The binder covers a largely helical surface of its target, a TetR family transcriptional regulator C-terminal domain-containing protein from an unclassified Paenibacillus. The surface is rich in aromatic side chains, with charged groups among them.

Target sequence: MADDKMNAMVENSSEHFKNMPSAADQIRYMFDRFRQQSLDELRKWLAFHLEFMLYAARQPELTERWNQYASKALLFMQEIMEGGIKTGEFRSDLDIAAASLLFWSVRDGLALQFMLSGEETDYKSMINEMEKKVFRYIIG

The starting design, a 72-residue minibinder with four helices: SEKEELIKFVAAIRAKYFGGDDDDDDIDEDKAEEIVRKAADKNNGDPVLAFFIISLLMSGDPELAAYLEENN

This is the structural model for those sequences.
């Protein structure tokens, strides 16, 4: 039941995402999803994520497995950035590794900045500003 | 076992941060353990991958979760 719902959610989202008309739309969609999360949900997620990360950091074998899976987030976004270069949406000289890291760093940095304090409207406003900065970097 | 301890740890921290609300989505530690165990079993018995899948669903990134499942 819970795993069936998780499987359906993952499959439906992947199909919709793959059928989006452009890489810019895919990145915009990811920022839209980030904006839709409440600050309360963000704080719960970050606490869950950080506790496991700190636990894993104390055990070299878990650190290695953590890094193995975490690096795939970078590859996921690099593939989107490559698609945008191919279509001419993004500048042809884009450093896709730097762009991918920038994308995830913005999200993680905002989560950390608002983990213990800050208001919902300020949080959403900063997401909007960071989206503008990311697009300025990748488009040029 | 190390796998069993990891499943229980992930379940405990999930219940800690998502339990106690009046929302229908509240879960206790036993339900959290069931969810984590099923995710691990689906992902070659790997609780670290299960953690990432659960974390990405919580962060609103099911597309990356799918990518991880396809590319592990």
């Amino acid at each position: 039941m819970a795993d069936d719902k998780m499987n359906a959610m993952v499959e439906n989202s992947s199909e919709h995402f793959k059928n989006m008309p452009s890489a810019a739309d895919q990145i915009r969609y990811m920022f839209d999803r980030f904006r839709q999360q409440s600050l309360d949900e963000l704080r719960k997620w970050l606490a869950f994520h950080l506790e496991f990360m700190l636990y894993a950091a104390r055990q070299p074998e878990l650190t290695e497995r953590w890094n193995q899976y975490a690096s795939k987030a970078l590859l996921f976004m690099q593939e989107i950035m490559e698609g945008g270069i191919k279509t001419g949406e993004f500048r042809s000289d884009l450093d896709i590794a730097a762009a991918s890291l920038l994308f995830w760093s913005v999200r993680d940095g905002l989560a950390l900045q608002f983990m213990l304090s800050g208001e919902e409207t300020d949080y959403k406003s900063m997401i909007n500003e960071m989206e503008k900065k990311v697009f300025r970097y990748i488009i040029g | 076992s190390e796998k069993e301890e990891l499943i229980k740890f992930v379940a405990a921290i999930r219940a800690k941060y998502f339990g106690g609300d009046d929302d229908d989505d509240d879960i206790d530690e036993d339900k959290a353990e069931e969810i984590v165990r099923k995710a691990a079993d689906k992902n070659n018995g790997d609780p670290v991958l299960a953690f990432f899948i659960i974390s990405l669903l919580m962060s609103g990134d099911p597309e990356l979760a799918a990518y991880l499942e396809e590319n592990n």

All structures and changes in binding described here are computed predictions, not laboratory measurements. Each step alters the working design, the best one so far. Residues belong to the binder unless assigned to the target.

## Step 1: Leu64 and Leu68

With aspartate in place of Leu64 and tyrosine in place of Leu68, predicted engagement of the target wanes sharply. In helix 4, Leu64 rests against target Ala73, Phe76 and Trp104, and Leu68 against target Lys72. The variant cannot be placed reliably on the target, so its contacts are unknown. Burying a charge among nonpolar groups is a likely cost, although the tyrosine may contribute. Neither change is kept.

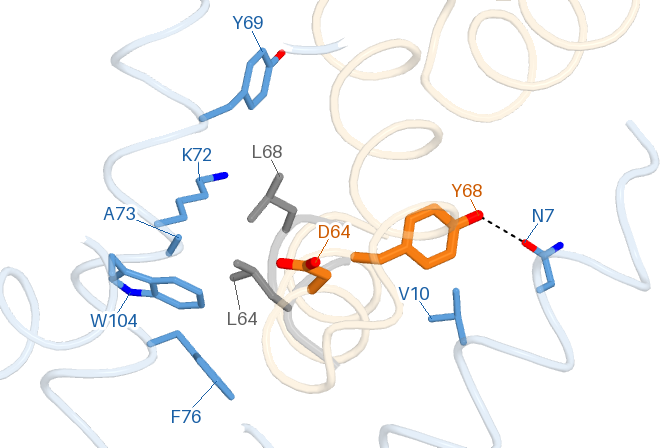
Aspartate in place of Leu64 and tyrosine in place of Leu68, with old side chains gray, new ones orange, and target residues, including Lys72, Phe76 and Trp104, blue. Dashes in these pictures mark polar contacts in a single prediction; the text goes by what most predictions agree on, which may be fewer bonds.

## Step 2: Leu6 and Lys16

When you put phenylalanine in place of Leu6 and arginine in place of Lys16, predicted affinity falls steeply. Both helix 1 positions keep their partners: residue 6 meets target Phe52, Tyr55 and Leu62, and residue 16 forms a salt bridge with target Glu51. Farther away, Gly60 loses a backbone hydrogen bond to target Arg33, but the contacts do not explain so large a drop. The pair is discarded.

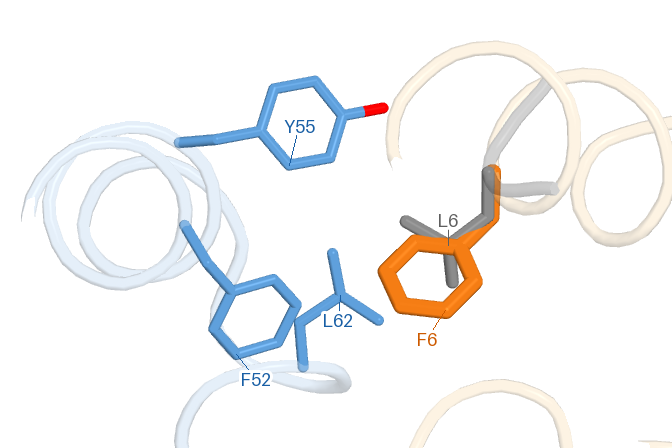
Phenylalanine in place of Leu6, beside target Phe52, Tyr55 and Leu62.

## Step 3: Phe51

With leucine in place of Phe51, the target is predicted to be engaged far worse than by the working design. From helix 3, the phenylalanine ring reaches target Phe48, His49, Phe52 and Trp66, whereas leucine retains only target Phe52. Helix 1 also loses some packing. A broad, flat ring apparently fills this aromatic cluster in a way that a smaller, branched group cannot. Phe51 stays.

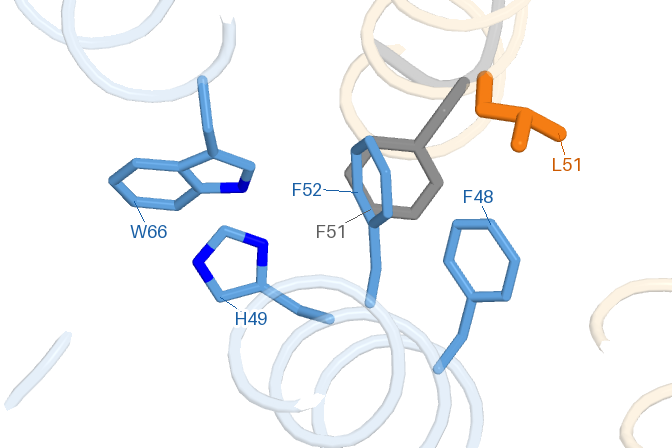
Leucine in place of Phe51, among target Phe48, His49, Phe52 and Trp66.

## Step 4: Ala66

The variant with arginine in place of Ala66 is expected to stay level with the working design in affinity. Alanine only grazes target Val10 and Ser14; arginine lies against both and adds a salt bridge to target Glu11. The cost of ordering and desolvating a long, charged side chain may cancel the gain. Ala66 is retained.

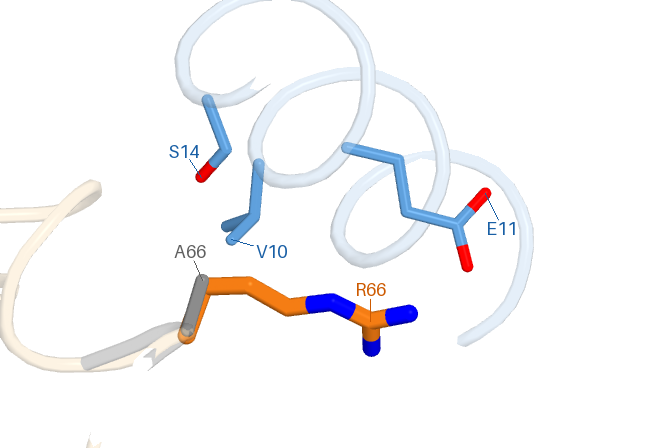
Arginine in place of Ala66, near target Val10, Glu11 and Ser14.

## Step 5: Ile54

Modelled engagement wanes with aspartate in place of Ile54. The isoleucine, in helix 3, presses against target Phe48, which aspartate scarcely reaches. The binder's Val10 and Ser55 lose their contact with that ring too. A short, charged side chain seems a poor neighbour for this hydrophobic patch, and the change is dropped.

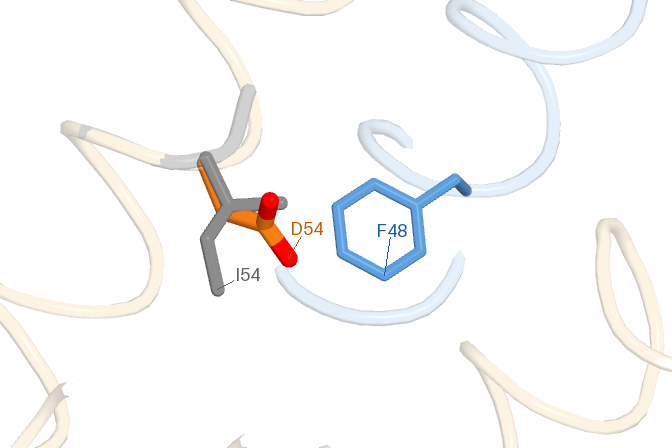
Aspartate in place of Ile54, next to target Phe48.

## Step 6: Glu63 and Glu70

When you put lysine in place of Glu63 and aspartate in place of Glu70, computed affinity falls. Helix 4 gives up its salt bridges from Glu63 to target Arg33 and from Glu70 to target Lys18. Lys63 still meets target Ser13 and Phe17, but Asp70 finds no lasting partner. Charge reversal, shorter reach or both could be responsible. Both glutamates stay.

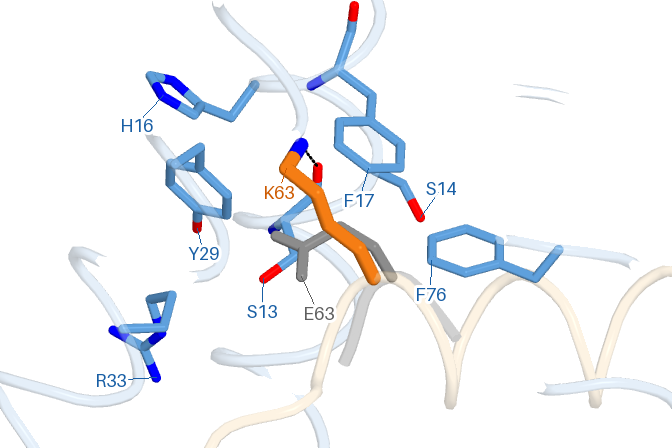
Lysine in place of Glu63, with target Ser13, Phe17, Tyr29 and Arg33.

## Step 7: Glu34 and Met58

With lysine in place of Glu34 and leucine in place of Met58, the target is predicted to be engaged better than by the working design. Leu58 keeps methionine's backbone hydrogen bond to target Gln37 and its contact with target Phe48, though not with target Trp45. Residue 34, in helix 2, has no stable target contact in either form, but nearby Lys38 gains a salt bridge to target Asp3. More favorable local charge or the less flexible leucine might account for the benefit. Both changes enter the working design.

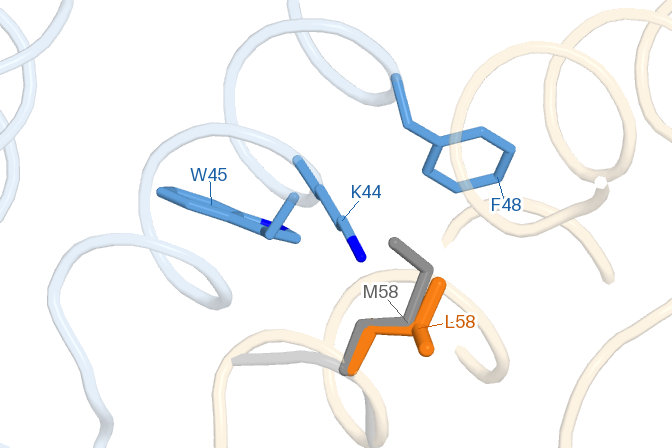
Leucine in place of Met58, beside target Lys44, Trp45 and Phe48.

## Step 8: Phe52 and Ser59

The variant with tyrosine in place of the binder's Phe52 and glycine in place of Ser59 is expected to match the working design in affinity. Tyrosine covers target Trp66, Tyr69 and Ala70 just as phenylalanine does, suggesting that the shared ring does the work. Residue 59 trades contact with target Trp45 for a backbone hydrogen bond to target Arg107. Neither change is adopted.

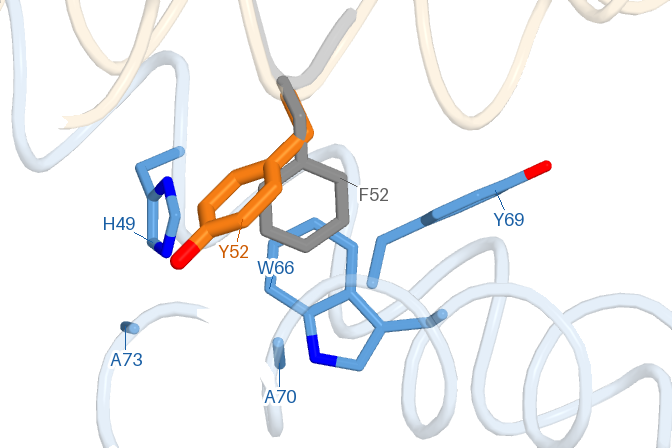
Tyrosine in place of the binder's Phe52, with target Trp66, Tyr69 and Ala70.

## Step 9: Asp46 and Leu49

With serine in place of Asp46 and asparagine in place of Leu49, predicted engagement persists essentially unchanged. Both original residues touch target Tyr69, and Asp46 forms a salt bridge with target Arg65. Their replacements each hydrogen-bond to that arginine instead. Leu56 now reaches target Tyr69, which may offset the lost packing. The working design stands.

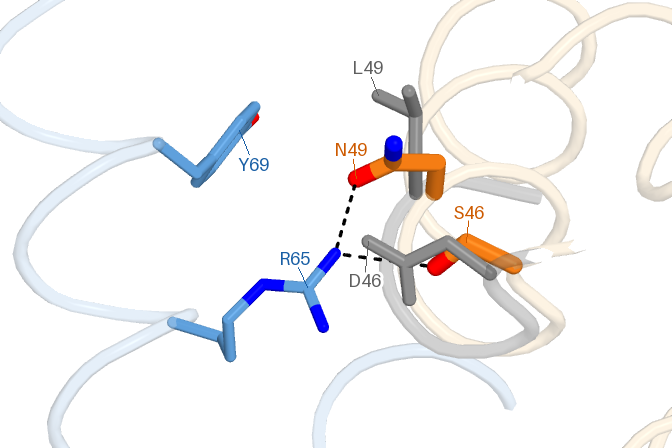
Serine in place of Asp46 and asparagine in place of Leu49, near target Arg65 and Tyr69.

## Step 10: Asp25

When you put tryptophan in place of Asp25, modelled affinity holds. This loop aspartate has no consistent target partner, while tryptophan leans on target Met9. Meanwhile Leu6 loses touch with target Phe52. A lone hydrophobic contact from a possibly mobile loop seems to add little, and the change is set aside.

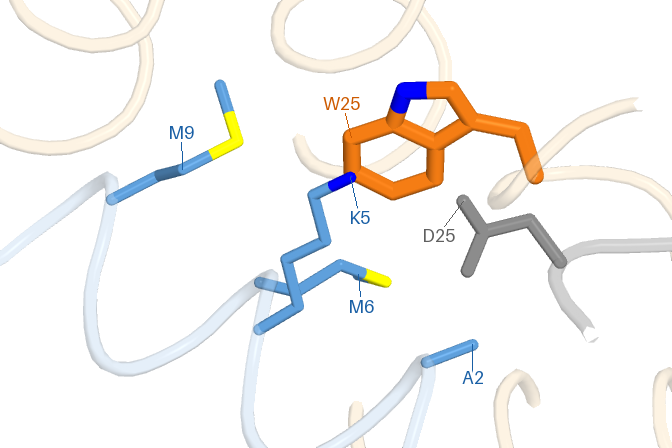
Tryptophan in place of Asp25, near target Met6 and Met9.

## Step 11: Asp23 and Leu57

With serine in place of Asp23 and valine in place of Leu57, predicted engagement surpasses that of the working design. Loop residue 23 makes no persistent target contact before or after. Valine keeps leucine's contact with target Met6 but lets go of target Val10, which Pro62 now meets. Ile54 also gains target Met6, and Leu58 gains target Trp45. The smaller side chain may let its neighbours settle closer, although an effect of removing the loop charge cannot be excluded. Both changes are carried forward.

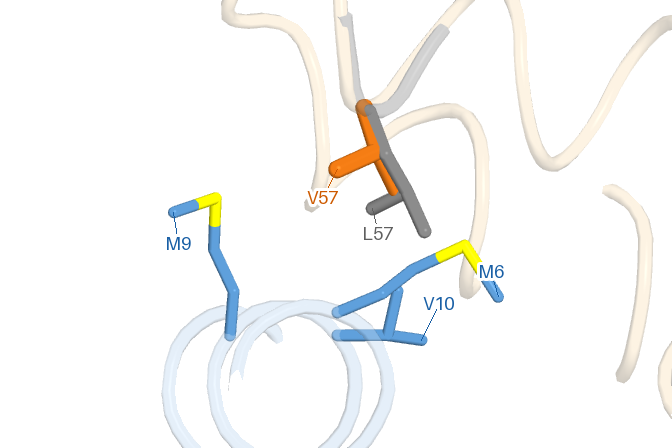
Valine in place of Leu57, beside target Met6, Met9 and Val10.

## Step 12: Arg14 and Asp61

The variant with isoleucine in place of Arg14 and serine in place of Asp61 has a computed affinity about level with the working design's. Isoleucine, like arginine, lies against target Phe48. Serine gives up aspartate's salt bridge to target Arg107 and only brushes target Trp104. Either both changes matter little or their effects cancel. Neither is kept.

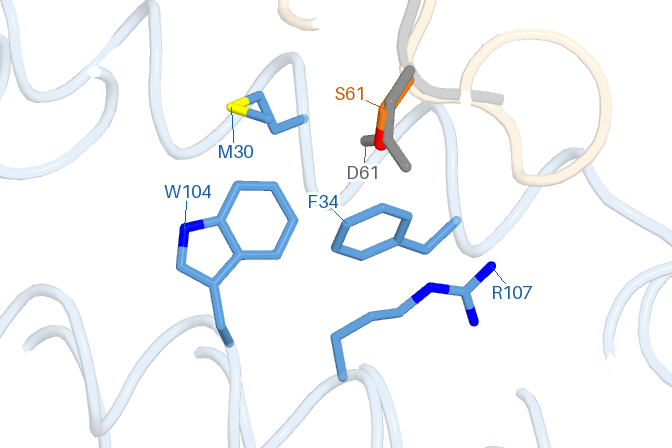
Serine in place of Asp61, with target Met30, Phe34, Trp104 and Arg107.

## Step 13: Arg14

Predicted engagement intensifies with leucine in place of Arg14. Both side chains reach from helix 1 to target Phe48, so the contacts alone do not explain the gain. Plausibly, leucine offers the ring a nonpolar surface without drawing a charge out of water. By this reasoning, the isoleucine of step 12 either fits less well or has its benefit masked by Ser61. Leu14 joins the working design.

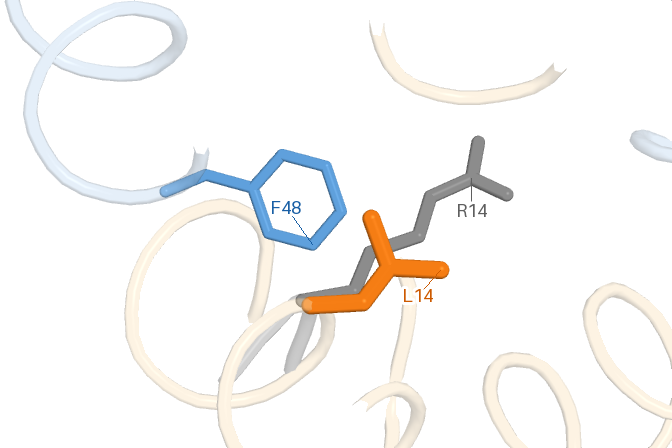
Leucine in place of Arg14, next to target Phe48.

## Step 14: Ile54 and Asp61

When you put valine in place of Ile54 and glutamate in place of Asp61, predicted affinity holds. Valine preserves the packing against target Met6 and Phe48, which, set beside step 5, suggests that nonpolar character matters more here than exact size. Glutamate maintains the salt bridge to target Arg107 and also reaches target Phe34 and Trp104. The working design is left as it is.

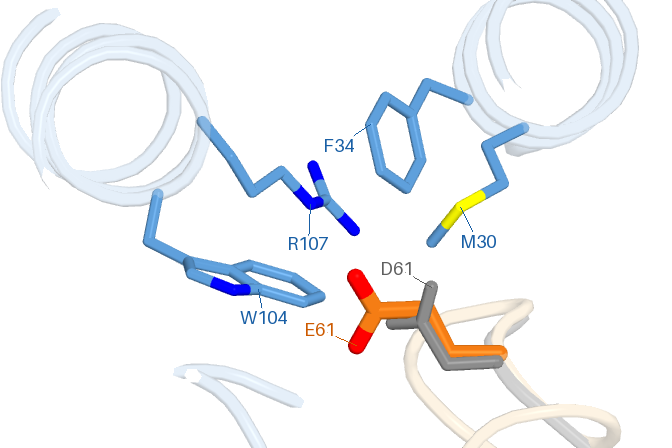
Glutamate in place of Asp61, among target Phe34, Trp104 and Arg107.

## Step 15: Leu14 and Phe51

With tyrosine in place of Leu14 and leucine in place of Phe51, modelled engagement is far worse than the working design's. Tyr14 still meets target Phe48. This time Leu51 loses only target His49, though Ile54 also parts from target Phe48. Since Leu51 alone causes a large drop in step 3, it is the likelier cause, and the tyrosine's own effect is unresolved. Both are discarded.

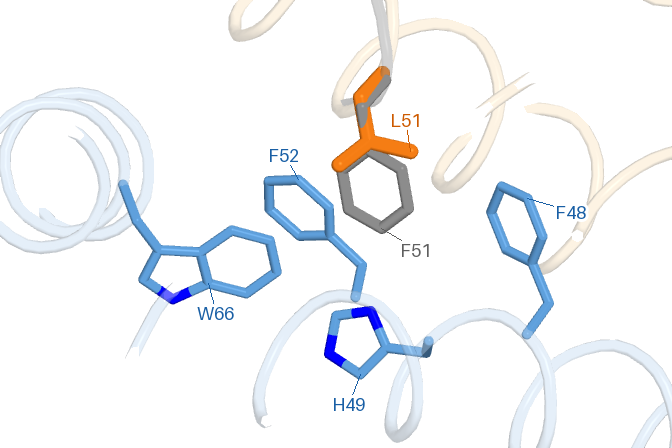
Leucine in place of Phe51, with target Phe48, His49, Phe52 and Trp66.

## Step 16: Asp61 and Leu64

The variant with glutamine in place of Asp61 and phenylalanine in place of Leu64 is expected to stay level in affinity. Glutamine exchanges the salt bridge to target Arg107 for packing against target Phe34 and Trp104. Phenylalanine keeps leucine's partners and adds target Lys72. Together with step 1, this suggests that position 64 accepts extra hydrophobic bulk more readily than a negative charge. The pair is not carried forward.

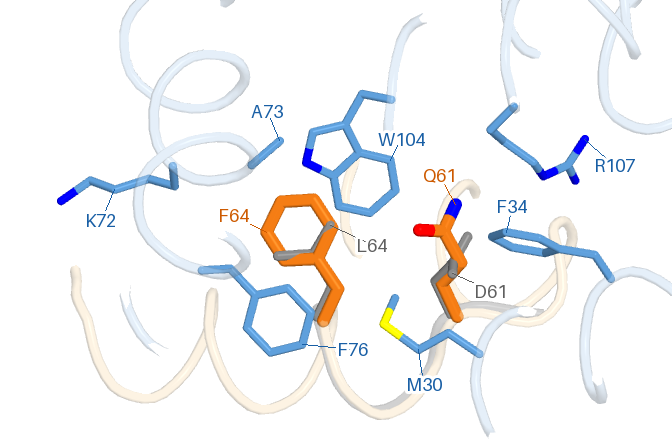
Glutamine in place of Asp61 and phenylalanine in place of Leu64, near target Phe34, Phe76, Trp104 and Arg107.

## Step 17: Tyr67 and Leu68

With arginine in place of Tyr67 and phenylalanine in place of Leu68, computed engagement wanes. Tyrosine spans target Lys72, Phe76 and Glu79 and hydrogen-bonds to the last. Arginine forms a salt bridge with that glutamate but loses target Lys72. Phe68 adds target Tyr69, while Asp46 loses its packing there. The missing ring at 67 or crowding at 68 could explain the decline, and neither change is kept.

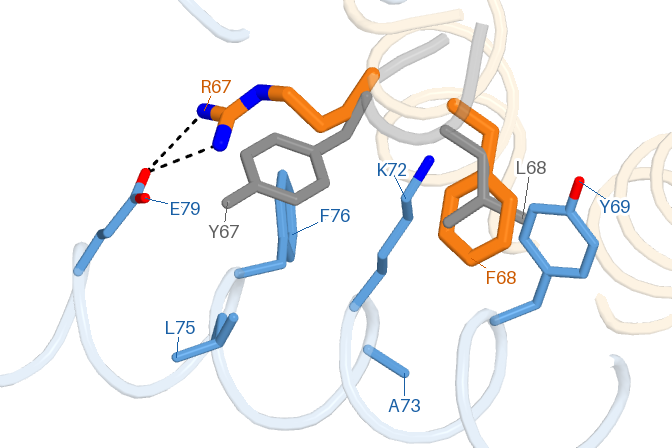
Arginine in place of Tyr67 and phenylalanine in place of Leu68, beside target Tyr69, Lys72, Phe76 and Glu79.

## The resulting design

The best design overall is the one from step 13, predicted to bind far better than the start and modelled with a confident interface. It carries leucine in place of Arg14, serine in place of Asp23, lysine in place of Glu34, valine in place of Leu57 and leucine in place of Met58.

Final sequence: SEKEELIKFVAAILAKYFGGDDSDDDIDEDKAEKIVRKAADKNNGDPVLAFFIISLVLSGDPELAAYLEENN

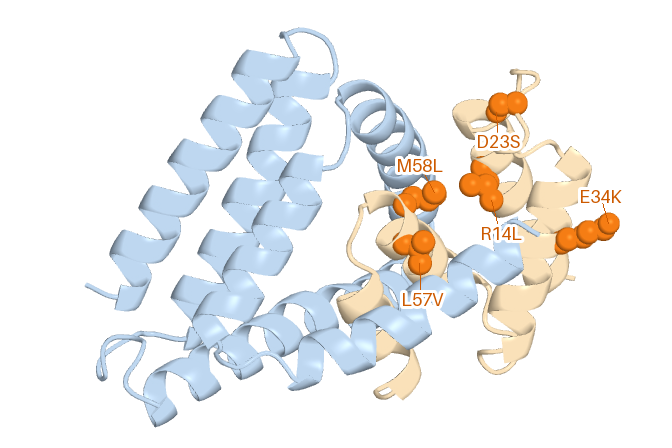
The whole final complex, with the target pale blue, the binder pale orange and the side chains that differ from the start as orange spheres.

## What the target wants

The predictions favor nonpolar cover for the target's aromatic cluster, supplied by helices 1 and 3. Single changes give the clearest evidence: phenylalanine at 51, a hydrophobic residue at 54 and leucine at 14, all touching target Phe48. Valine at 57 and leucine at 58 suit the adjoining surface, though they share their credit with Ser23 and Lys34, respectively.

Along helix 4, where the evidence comes mostly from paired changes, the predictions favor a hydrophobic residue at 64 against target Phe76 and Trp104, tyrosine at 67, and glutamates at 63 and 70 facing target Arg33 and Lys18. Position 61 appears to accept several polar side chains, and added contacts from 25 or 66 bring no clear benefit.

The predictions argue against leucine at 51 and aspartate in the nonpolar sites at 54 and, probably, 64. They also counsel caution with aromatic rings at 68, which appear only in poorer variants, and with combining phenylalanine at 6 and arginine at 16.